# Side-chain changes in a nanobody against a *Pseudomonas* DUF1353 protein

The target was a DUF1353 domain-containing protein from *Pseudomonas*: MAFHSDLVLRQSPTSRRWELAESLRYLTRDNRWAVVPAGYPASIVGPAPIVRAVILHRYLYAHLAQVFSKTEADRIFYRALQEGEVSRPVACAMWFGARVIGRCTWKRAGWAKRA

The starting nanobody, numbered sequentially, was: EVQLVESGGGLVQPGGSLRLSCAASGRTYGIYLIGWFRQAPGQEREFVALIIWNTGITDYSDSAKGRFTISRDNAKNTVYLQMNSLKPEDTGVYFCAAQLYYGTSGTYWGQGTQVTVSS

This is the structural model for those sequences.
């Protein structure tokens, strides 16, 4: 199993938005860790398998662009959905959206983190 | 190419404490995170704690939380694992691992240091 932590959410006392109460840890097939720290915002509401995959994917784009390429991040996204037993048509559609639309999101986040 | 050397393992009574060290050398600027893992005989290697190199953000397994503390000494390129309230189930070989940014080799592992907790 690639997820090595449960999805635990809390409501932020300052922003009142939902955020991770505990870190979300993901181990790739080539044995690399992606760690989303506690406090990272949950941007959607829905079934836990979809919410955790979306949180992980957004964090990969915004903060781990130097660790994982966009292609890897989108692959991780698809595999995270599969582990949560998201139906194949839904997972493919979400992956396709990430491949096409996520290029714009990736550039903004990655560009802001380039030093 | 990053080299990791663990030290500080040993034999301790239940309830005791140990501090493990992981000294990193080589191209340390390419490190994304350092983690501690442990392996008991006949079991798979399990995650204990990690620290993100550039931010200092830490995370712990459920078994380590509240008892273990991971920290980094930037001046010495050394990561520490302070282990308090040790239990016999903490016995095993403790490994330090460094994960690098993409475009380089994957994960580097140290050789391990033995921790034994027994009465």
């Amino acid at each position: 199993m690639a997820f090595h932590s449960d999805l635990v959410l809390r409501q932020s006392p300052t922003s009142r938005r939902w955020e991770l109460a505990e870190s979300l840890r993901y181990l790739t097939r080539d044995n690399r860790w992606a760690v989303v720290p506690a406090g990272y915002p949950a941007s959607i509401v829905g079934p836990a398998p979809i919410v955790r995959a979306v949180i992980l994917h957004r964090y990969l784009y915004a903060h781990l662009a130097q660790v994982f390429s966009k292609t890897e991040a989108d692959r991780i996204f698809y595999r995270a959905l599969q582990e949560g037993e998201v139906s194949r048509p839904v997972a493919c559609a979400m992956w396709f959206g990430a491949r096409v639309i996520g290029r714009c999101t990736w550039k903004r986040a990655g560009w802001a983190k380039r030093a | 190419e990053v080299q990791l050397v663990e030290s500080g393992g040993g034999l301790v009574q239940p309830g005791g404490s140990l501090r493990l060290s992981c000294a990193a050398s080589g191209r340390t600027y390419g490190i994304y995170l350092i983690g501690w893992f442990r392996q008991a005989p006949g079991q798979e290697r399990e995650f204990v704690a990690l620290i993100i190199w550039n931010t200092g953000i830490t995370d712990y397994s459920d078994s380590a939380k509240g008892r273990f503390t991971i920290s980094r000494d930037n001046a010495k390129n050394t990561v520490y694992l302070q282990m308090n309230s040790l239990k016999p189930e903490d016995t095993g070989v403790y490994f330090c691992a460094a994960q690098l940014y993409y475009g380089t080799s994957g994960t580097y592992w140290g050789q391990g240091t033995q921790v034994t907790v027994s009465s």

All structures were computer models, and effects on binding were predicted from them rather than measured.

## Round 1: Tyr101→Leu

Tyr101, in the binder's CDR3 loop, rested against the target's Gln66 and Val67. Replacing it with leucine was predicted to be deleterious. The variant could not be placed reliably, perhaps because a branched side chain fitted this target loop poorly.

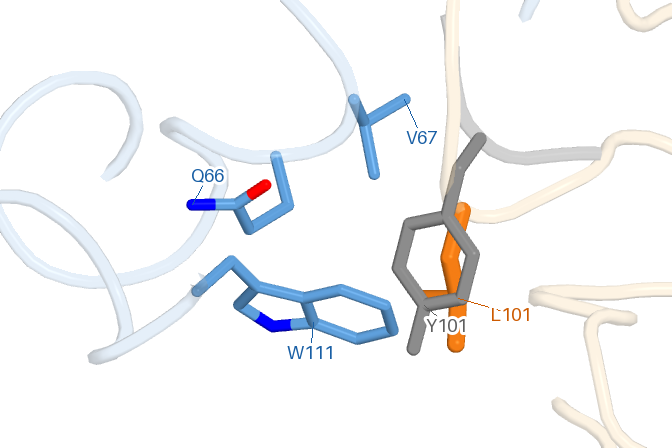
Tyr101→Leu beside target Gln66 and Val67, with the old side chain gray, the new one orange and target residues blue. Dashes in these pictures mark polar contacts in a single prediction; the text follows the consensus of the predictions, so the two can differ.

## Round 2: Tyr102→Val

Valine replaced the neighboring Tyr102, which touched the same two target residues and formed a backbone-to-backbone hydrogen bond with Gln66. This change was expected to hurt. No dependable pose emerged, but valine branches close to the main chain and may have disfavored the geometry of that bond.

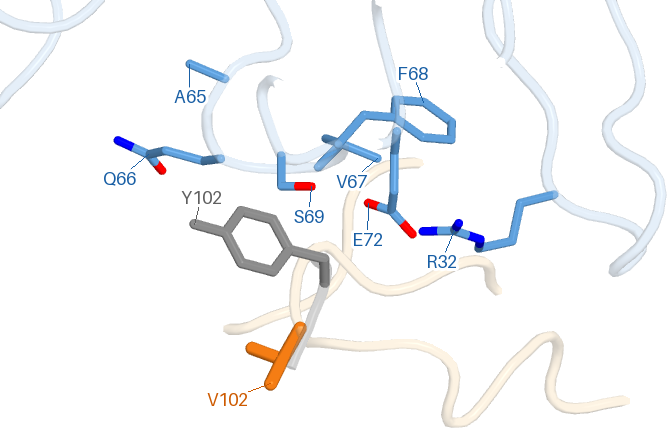
Tyr102→Val, overlaid on the earlier pose, near target Gln66 and Val67.

## Round 3: Thr107→Met

Thr107 in CDR3 hydrogen-bonded to the backbone of target Asn31. Methionine here was predicted to be neutral, so the starting design was retained. The new side chain lay against target Trp33, suggesting an even trade of a polar bond for nonpolar packing.

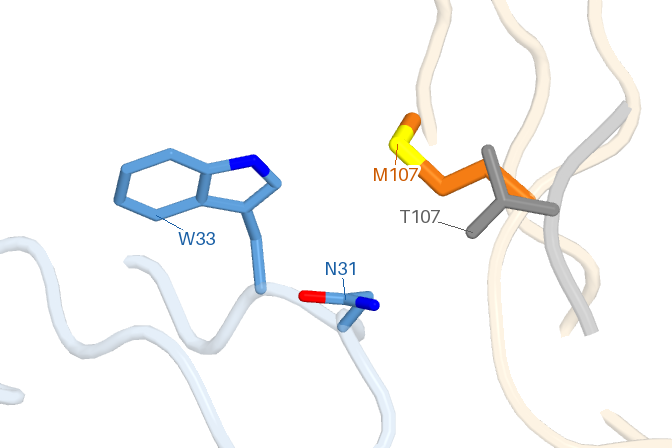
Thr107→Met with target Asn31 and Trp33.

## Round 4: Ile57→Tyr + Tyr102→Gly

Ile57 in CDR2, which only grazed target Pro37, became tyrosine, while Tyr102, against target Gln66 and Val67, became glycine. The pair was predicted to be beneficial and gave the best design so far.

Tyr57 packed against target Ser23 and Pro37 and hydrogen-bonded to the backbone of Ala38. Gly102 gave up the ring's packing but kept the bond to Gln66, which needs no side chain. The added CDR2 contacts offered a plausible explanation, although this round could not separate the two changes.

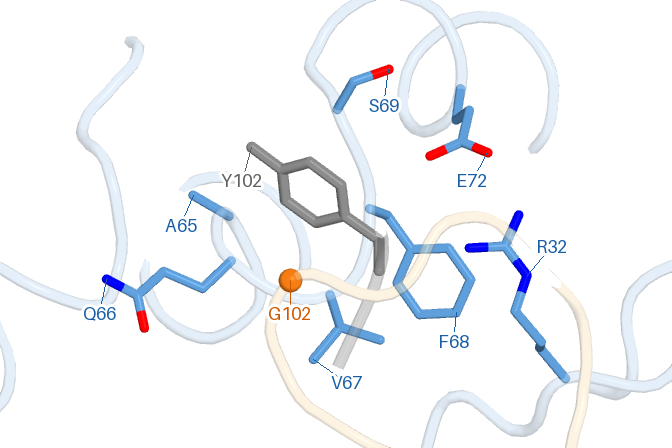
Tyr102→Gly near target Gln66, Val67 and Phe68.

## Round 5: Tyr32→Val

In the best design so far, Tyr32 in CDR1 hydrogen-bonded to the backbone of target Val35 and leaned on Leu64 and Val67. Substituting valine was expected to hurt severely. The pose became uncertain; valine has no hydroxyl and was probably too short to span these sites.

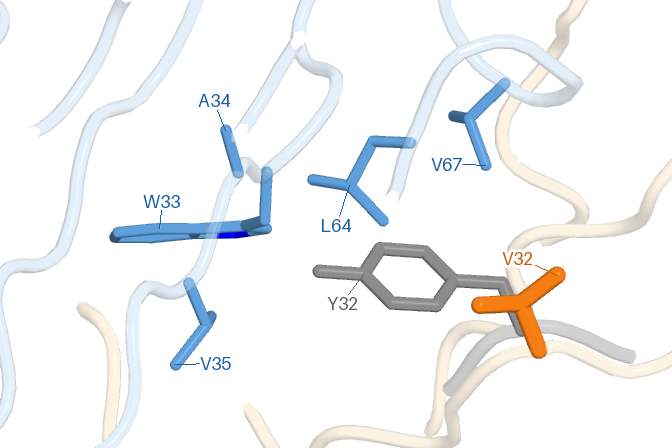
Tyr32→Val, overlaid on the earlier pose, with target Val35, Leu64 and Val67.

## Round 6: Leu33→Lys

Lysine replaced CDR1's Leu33, which made only glancing contact with target Trp33 and Val35. The change was predicted to be strongly deleterious, and no reliable complex resulted. Such light contacts did not explain the loss, though partly burying a charge might.

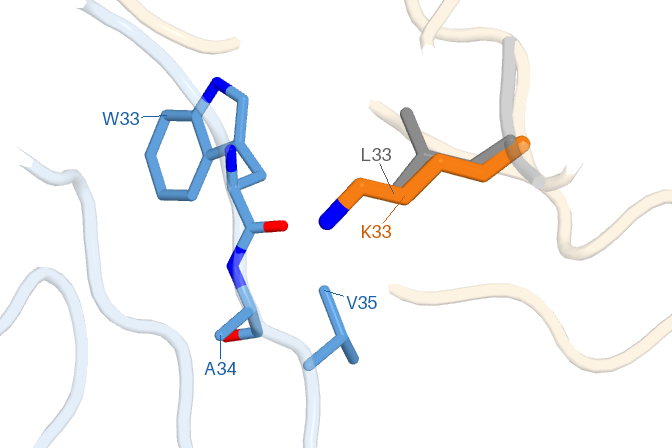
Leu33→Lys, overlaid on the earlier pose, beside target Trp33, Ala34 and Val35.

## Round 7: Ile52→Val

Ile52 in CDR2 sat against target Val35. Trimming it to valine was expected to hurt badly. The model gave no trustworthy placement, but sensitivity to a single carbon suggested a close hydrophobic fit.

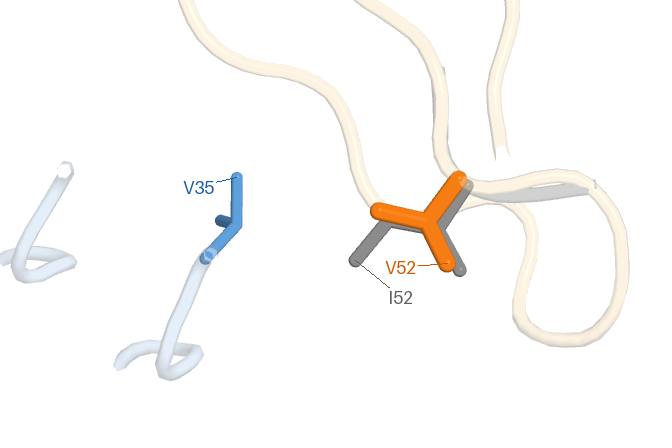
Ile52→Val next to target Val35.

## Round 8: Tyr57→Ile

Tyr57, which engaged target Ser23, Pro37 and Ala38, was returned to isoleucine with Gly102 left in place. The reversal was predicted to be highly deleterious and left the pose unresolved. It isolated the tyrosine's importance in this background, probably owed to a ring that covered proline and a hydroxyl that could reach the backbone.

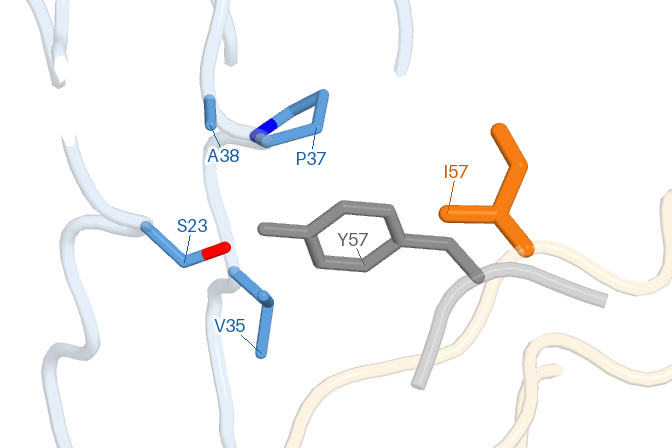
Tyr57→Ile among target Ser23, Pro37 and Ala38.

## Round 9: Tyr32→Met + Ile52→Val

Binder Tyr32 and Ile52, both in contact with target Val35, became methionine and valine. Together they were expected to hurt greatly, and no convincing arrangement was found. Since Val52 alone had fared very poorly, methionine's share remained unknown.

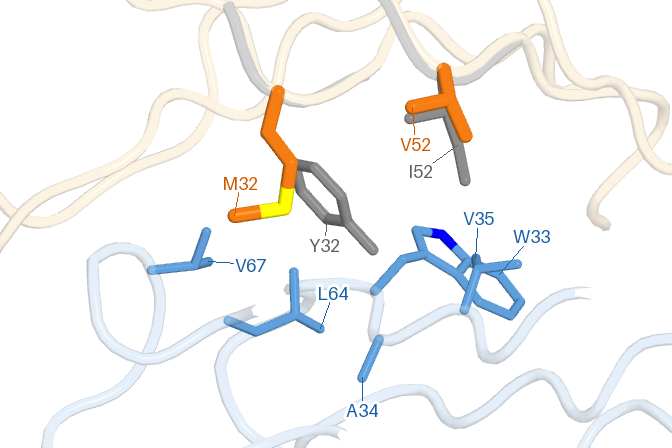
Tyr32→Met + Ile52→Val, overlaid on the earlier pose, around target Val35, Leu64 and Val67.

## Round 10: Tyr32→Phe + Tyr101→Lys

Phenylalanine replaced Tyr32, the partner of the target's Val35 backbone, and lysine replaced Tyr101, beside target Gln66 and Val67. This combination was predicted to be strongly deleterious. No pose could be trusted; the missing hydroxyl at position 32 was a possible cause, but neither change was isolated here.

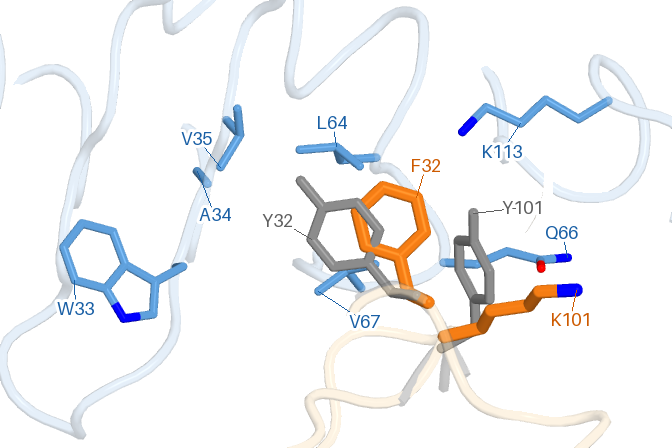
Tyr32→Phe + Tyr101→Lys, overlaid on the earlier pose, with target Val35, Leu64, Gln66 and Val67.

## Round 11: Gly106→Lys

Gly106 in CDR3 brushed target Asp30 and Arg32. Introducing lysine was expected to hurt. Lys106 found no lasting partner, although binder Ser105 now met target Arg32. The loop may have depended on glycine's small size or flexibility.

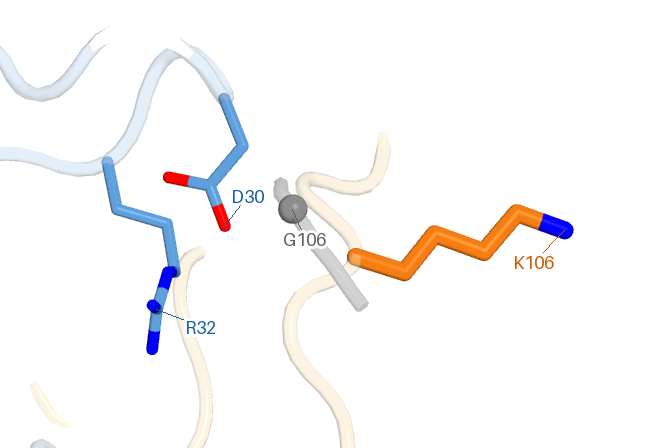
Gly106→Lys near target Asp30 and Arg32.

## Round 12: Tyr32→Ile

Isoleucine took the place of Tyr32, which bridged the target's Val35 backbone and its Leu64 and Val67 side chains. The substitution was predicted to be severely deleterious. The binder had no settled position, suggesting that hydrophobicity alone could not replace tyrosine's reach and hydrogen bond.

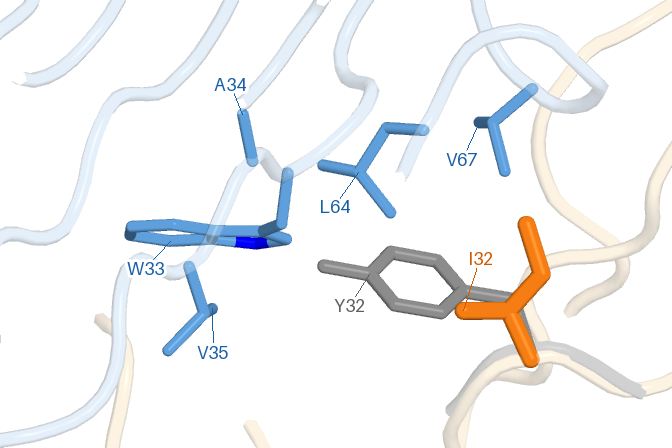
Tyr32→Ile, overlaid on the earlier pose, facing target Val35, Leu64 and Val67.

## Round 13: Tyr32→His

The same bridging tyrosine was changed to histidine. This was expected to hurt, though less than valine or isoleucine. The pose was again uncertain, but a flat, polar ring may have partly imitated tyrosine while falling short of its length.

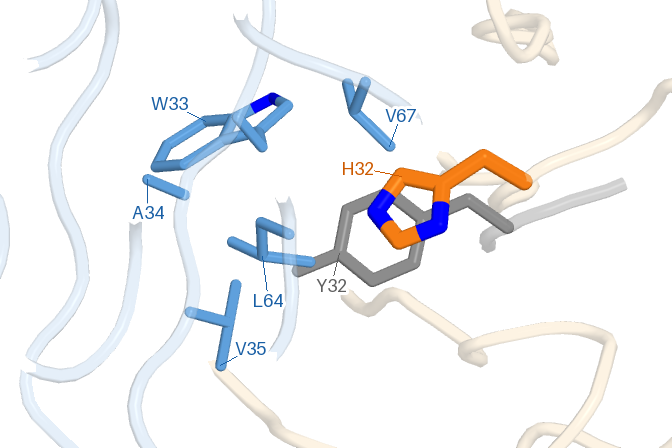
Tyr32→His with target Val35, Leu64 and Val67.

## Round 14: Tyr57→Ser

Serine replaced Tyr57, which covered target Ser23 and Pro37 and bonded to Ala38. The change was predicted to be deleterious, and the complex was poorly defined. A hydroxyl without the ring presumably lacked both reach and packing surface.

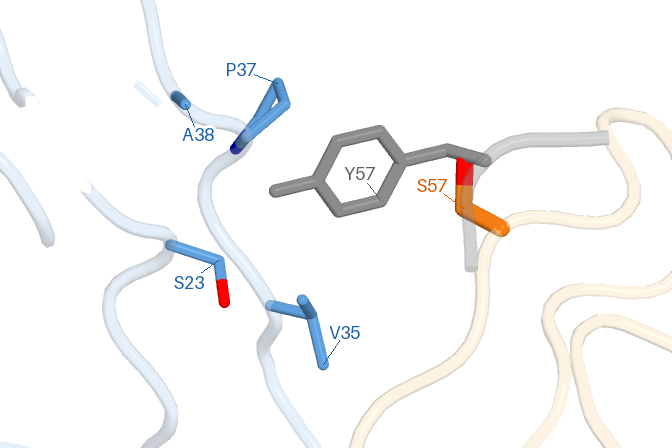
Tyr57→Ser beside target Ser23, Pro37 and Ala38.

## Round 15: Thr107→Met

Thr107, still bonded to the backbone of target Asn31, was again changed to methionine, now alongside Tyr57 and Gly102. It was expected to help and was carried forward. Met107 lay against target Trp33, whose broad ring suits a flexible, sulfur-containing side chain. The same exchange of contacts had been neutral in round 3, so the benefit apparently depended on the background in a way these contacts did not explain.

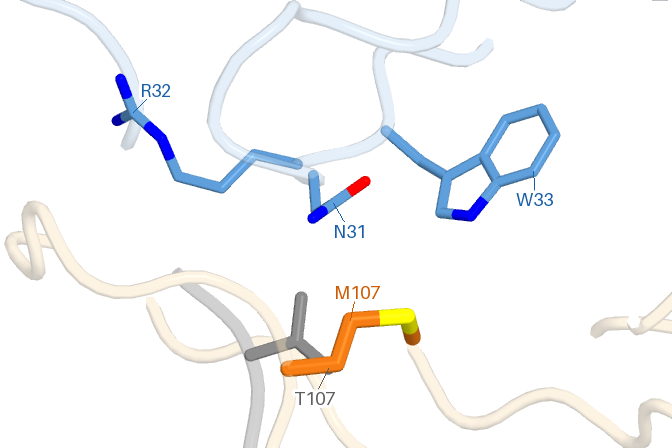
Thr107→Met alongside target Asn31, Arg32 and Trp33.

## Round 16: Gly106→Phe

With Met107 present, Gly106 lightly touched target Asp30, Asn31 and Arg32. Phenylalanine at this position was predicted to be deleterious. It merely skimmed Arg32 and, like lysine, may have constrained the loop for little return.

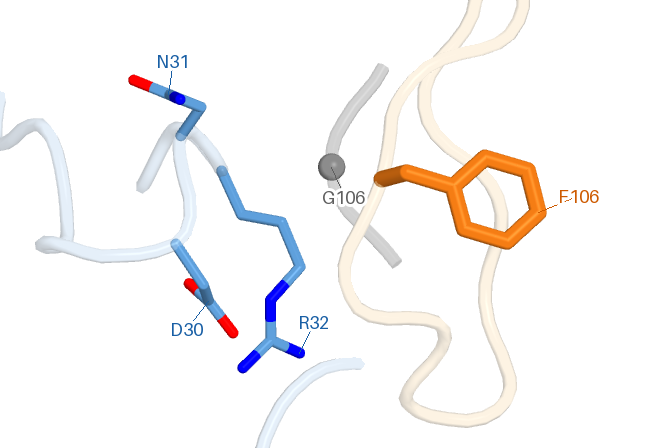
Gly106→Phe near target Asp30, Asn31 and Arg32.

## Round 17: Gln99→Met

Gln99 in CDR3 pressed against target Arg32 and Trp33 and hydrogen-bonded to the latter's backbone. Exchanging it for methionine was expected to hurt substantially. No credible pose remained. Methionine is similar in size but has no amide, which pointed to the hydrogen bond as the likely loss.

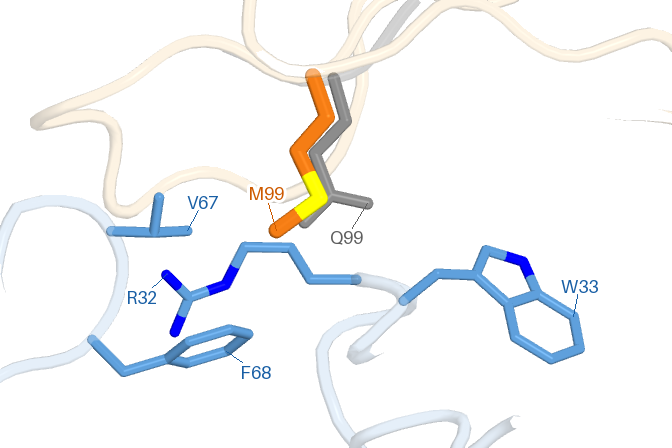
Gln99→Met with target Arg32 and Trp33.

## Round 18: Tyr101→Lys

Tyr101, still against target Gln66 and Val67, became lysine, this time as a single change. It was predicted to be beneficial and joined the best design so far. Lys101 kept only the Gln66 contact, so the gain was not evident from packing. Unlike leucine in round 1, its long, unbranched chain may have followed Gln66 while leaving a charged tip in water. The result also cast suspicion on Phe32 in round 10, although the backgrounds differed in both comparisons.

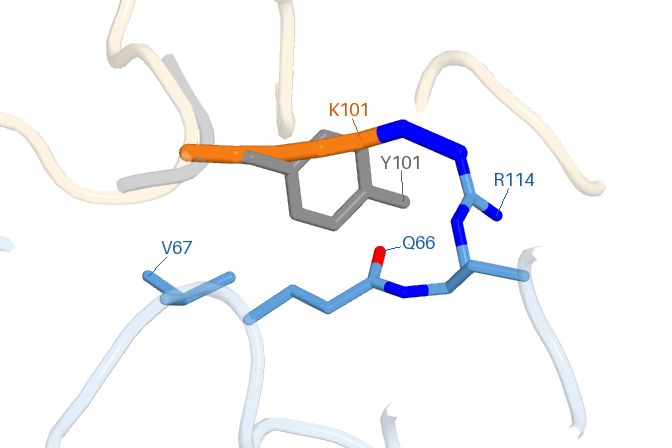
Tyr101→Lys with target Gln66, Val67 and Arg114.

## Round 19: Asp59→Glu + Gly103→Gln

Asp59 in CDR2, which formed a salt bridge with target Arg25 and a hydrogen bond with Ser23, became glutamate. Gly103 in CDR3, scarcely touching target Arg32, became glutamine. The pair was expected to hurt. Glu59 kept both interactions and added packing against Ser23, while the backbone of Gln103 bonded to Arg32. These contacts did not account for the decline, and neither change could be blamed individually.

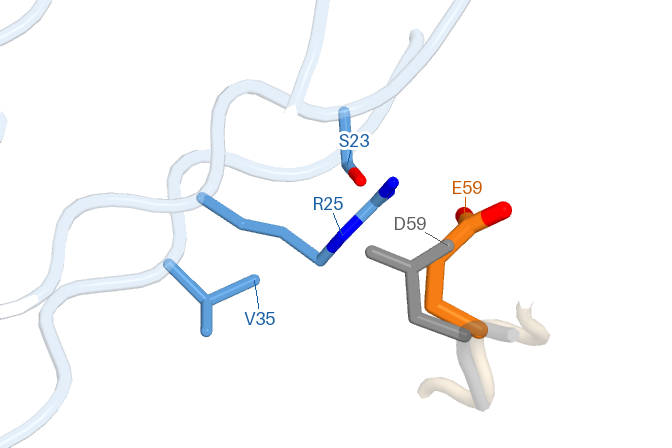
Asp59→Glu beside target Ser23 and Arg25.

## Ile57→Tyr + Tyr101→Lys + Tyr102→Gly + Thr107→Met

The best design overall, reached in round 18, carried these four changes. It was predicted to bind far better than the starting nanobody, with moderate confidence in its modelled interface.

Its sequence was: EVQLVESGGGLVQPGGSLRLSCAASGRTYGIYLIGWFRQAPGQEREFVALIIWNTGYTDYSDSAKGRFTISRDNAKNTVYLQMNSLKPEDTGVYFCAAQLKGGTSGMYWGQGTQVTVSS

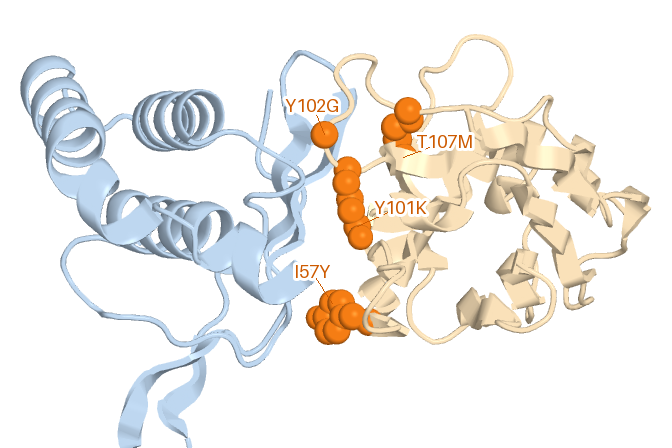
The final complex, with the target pale blue, the binder pale orange and the changed side chains as orange spheres.

## What the predictions favored

The predictions favored binder side chains able both to pack and to hydrogen-bond to the target's backbone: Tyr32 to Val35, Tyr57 to Ala38 and Gln99 to Trp33. Nonpolar residues covered the target's strand, with binder Ile52 on Val35 and Met107 on Trp33. Binder Phe37, Phe47 and Leu50 shared this surface but were never varied, and Asp59 paired with target Arg25.

At the target loop around Gln66, the favored design used Lys101 and a main-chain bond from Gly102, with neither original ring required. The predictions argued against replacing binder Tyr32, Tyr57 or Gln99, shortening Ile52, putting lysine at 33, or adding bulk at Gly106, and also against the branched residues tried at 101 and 102.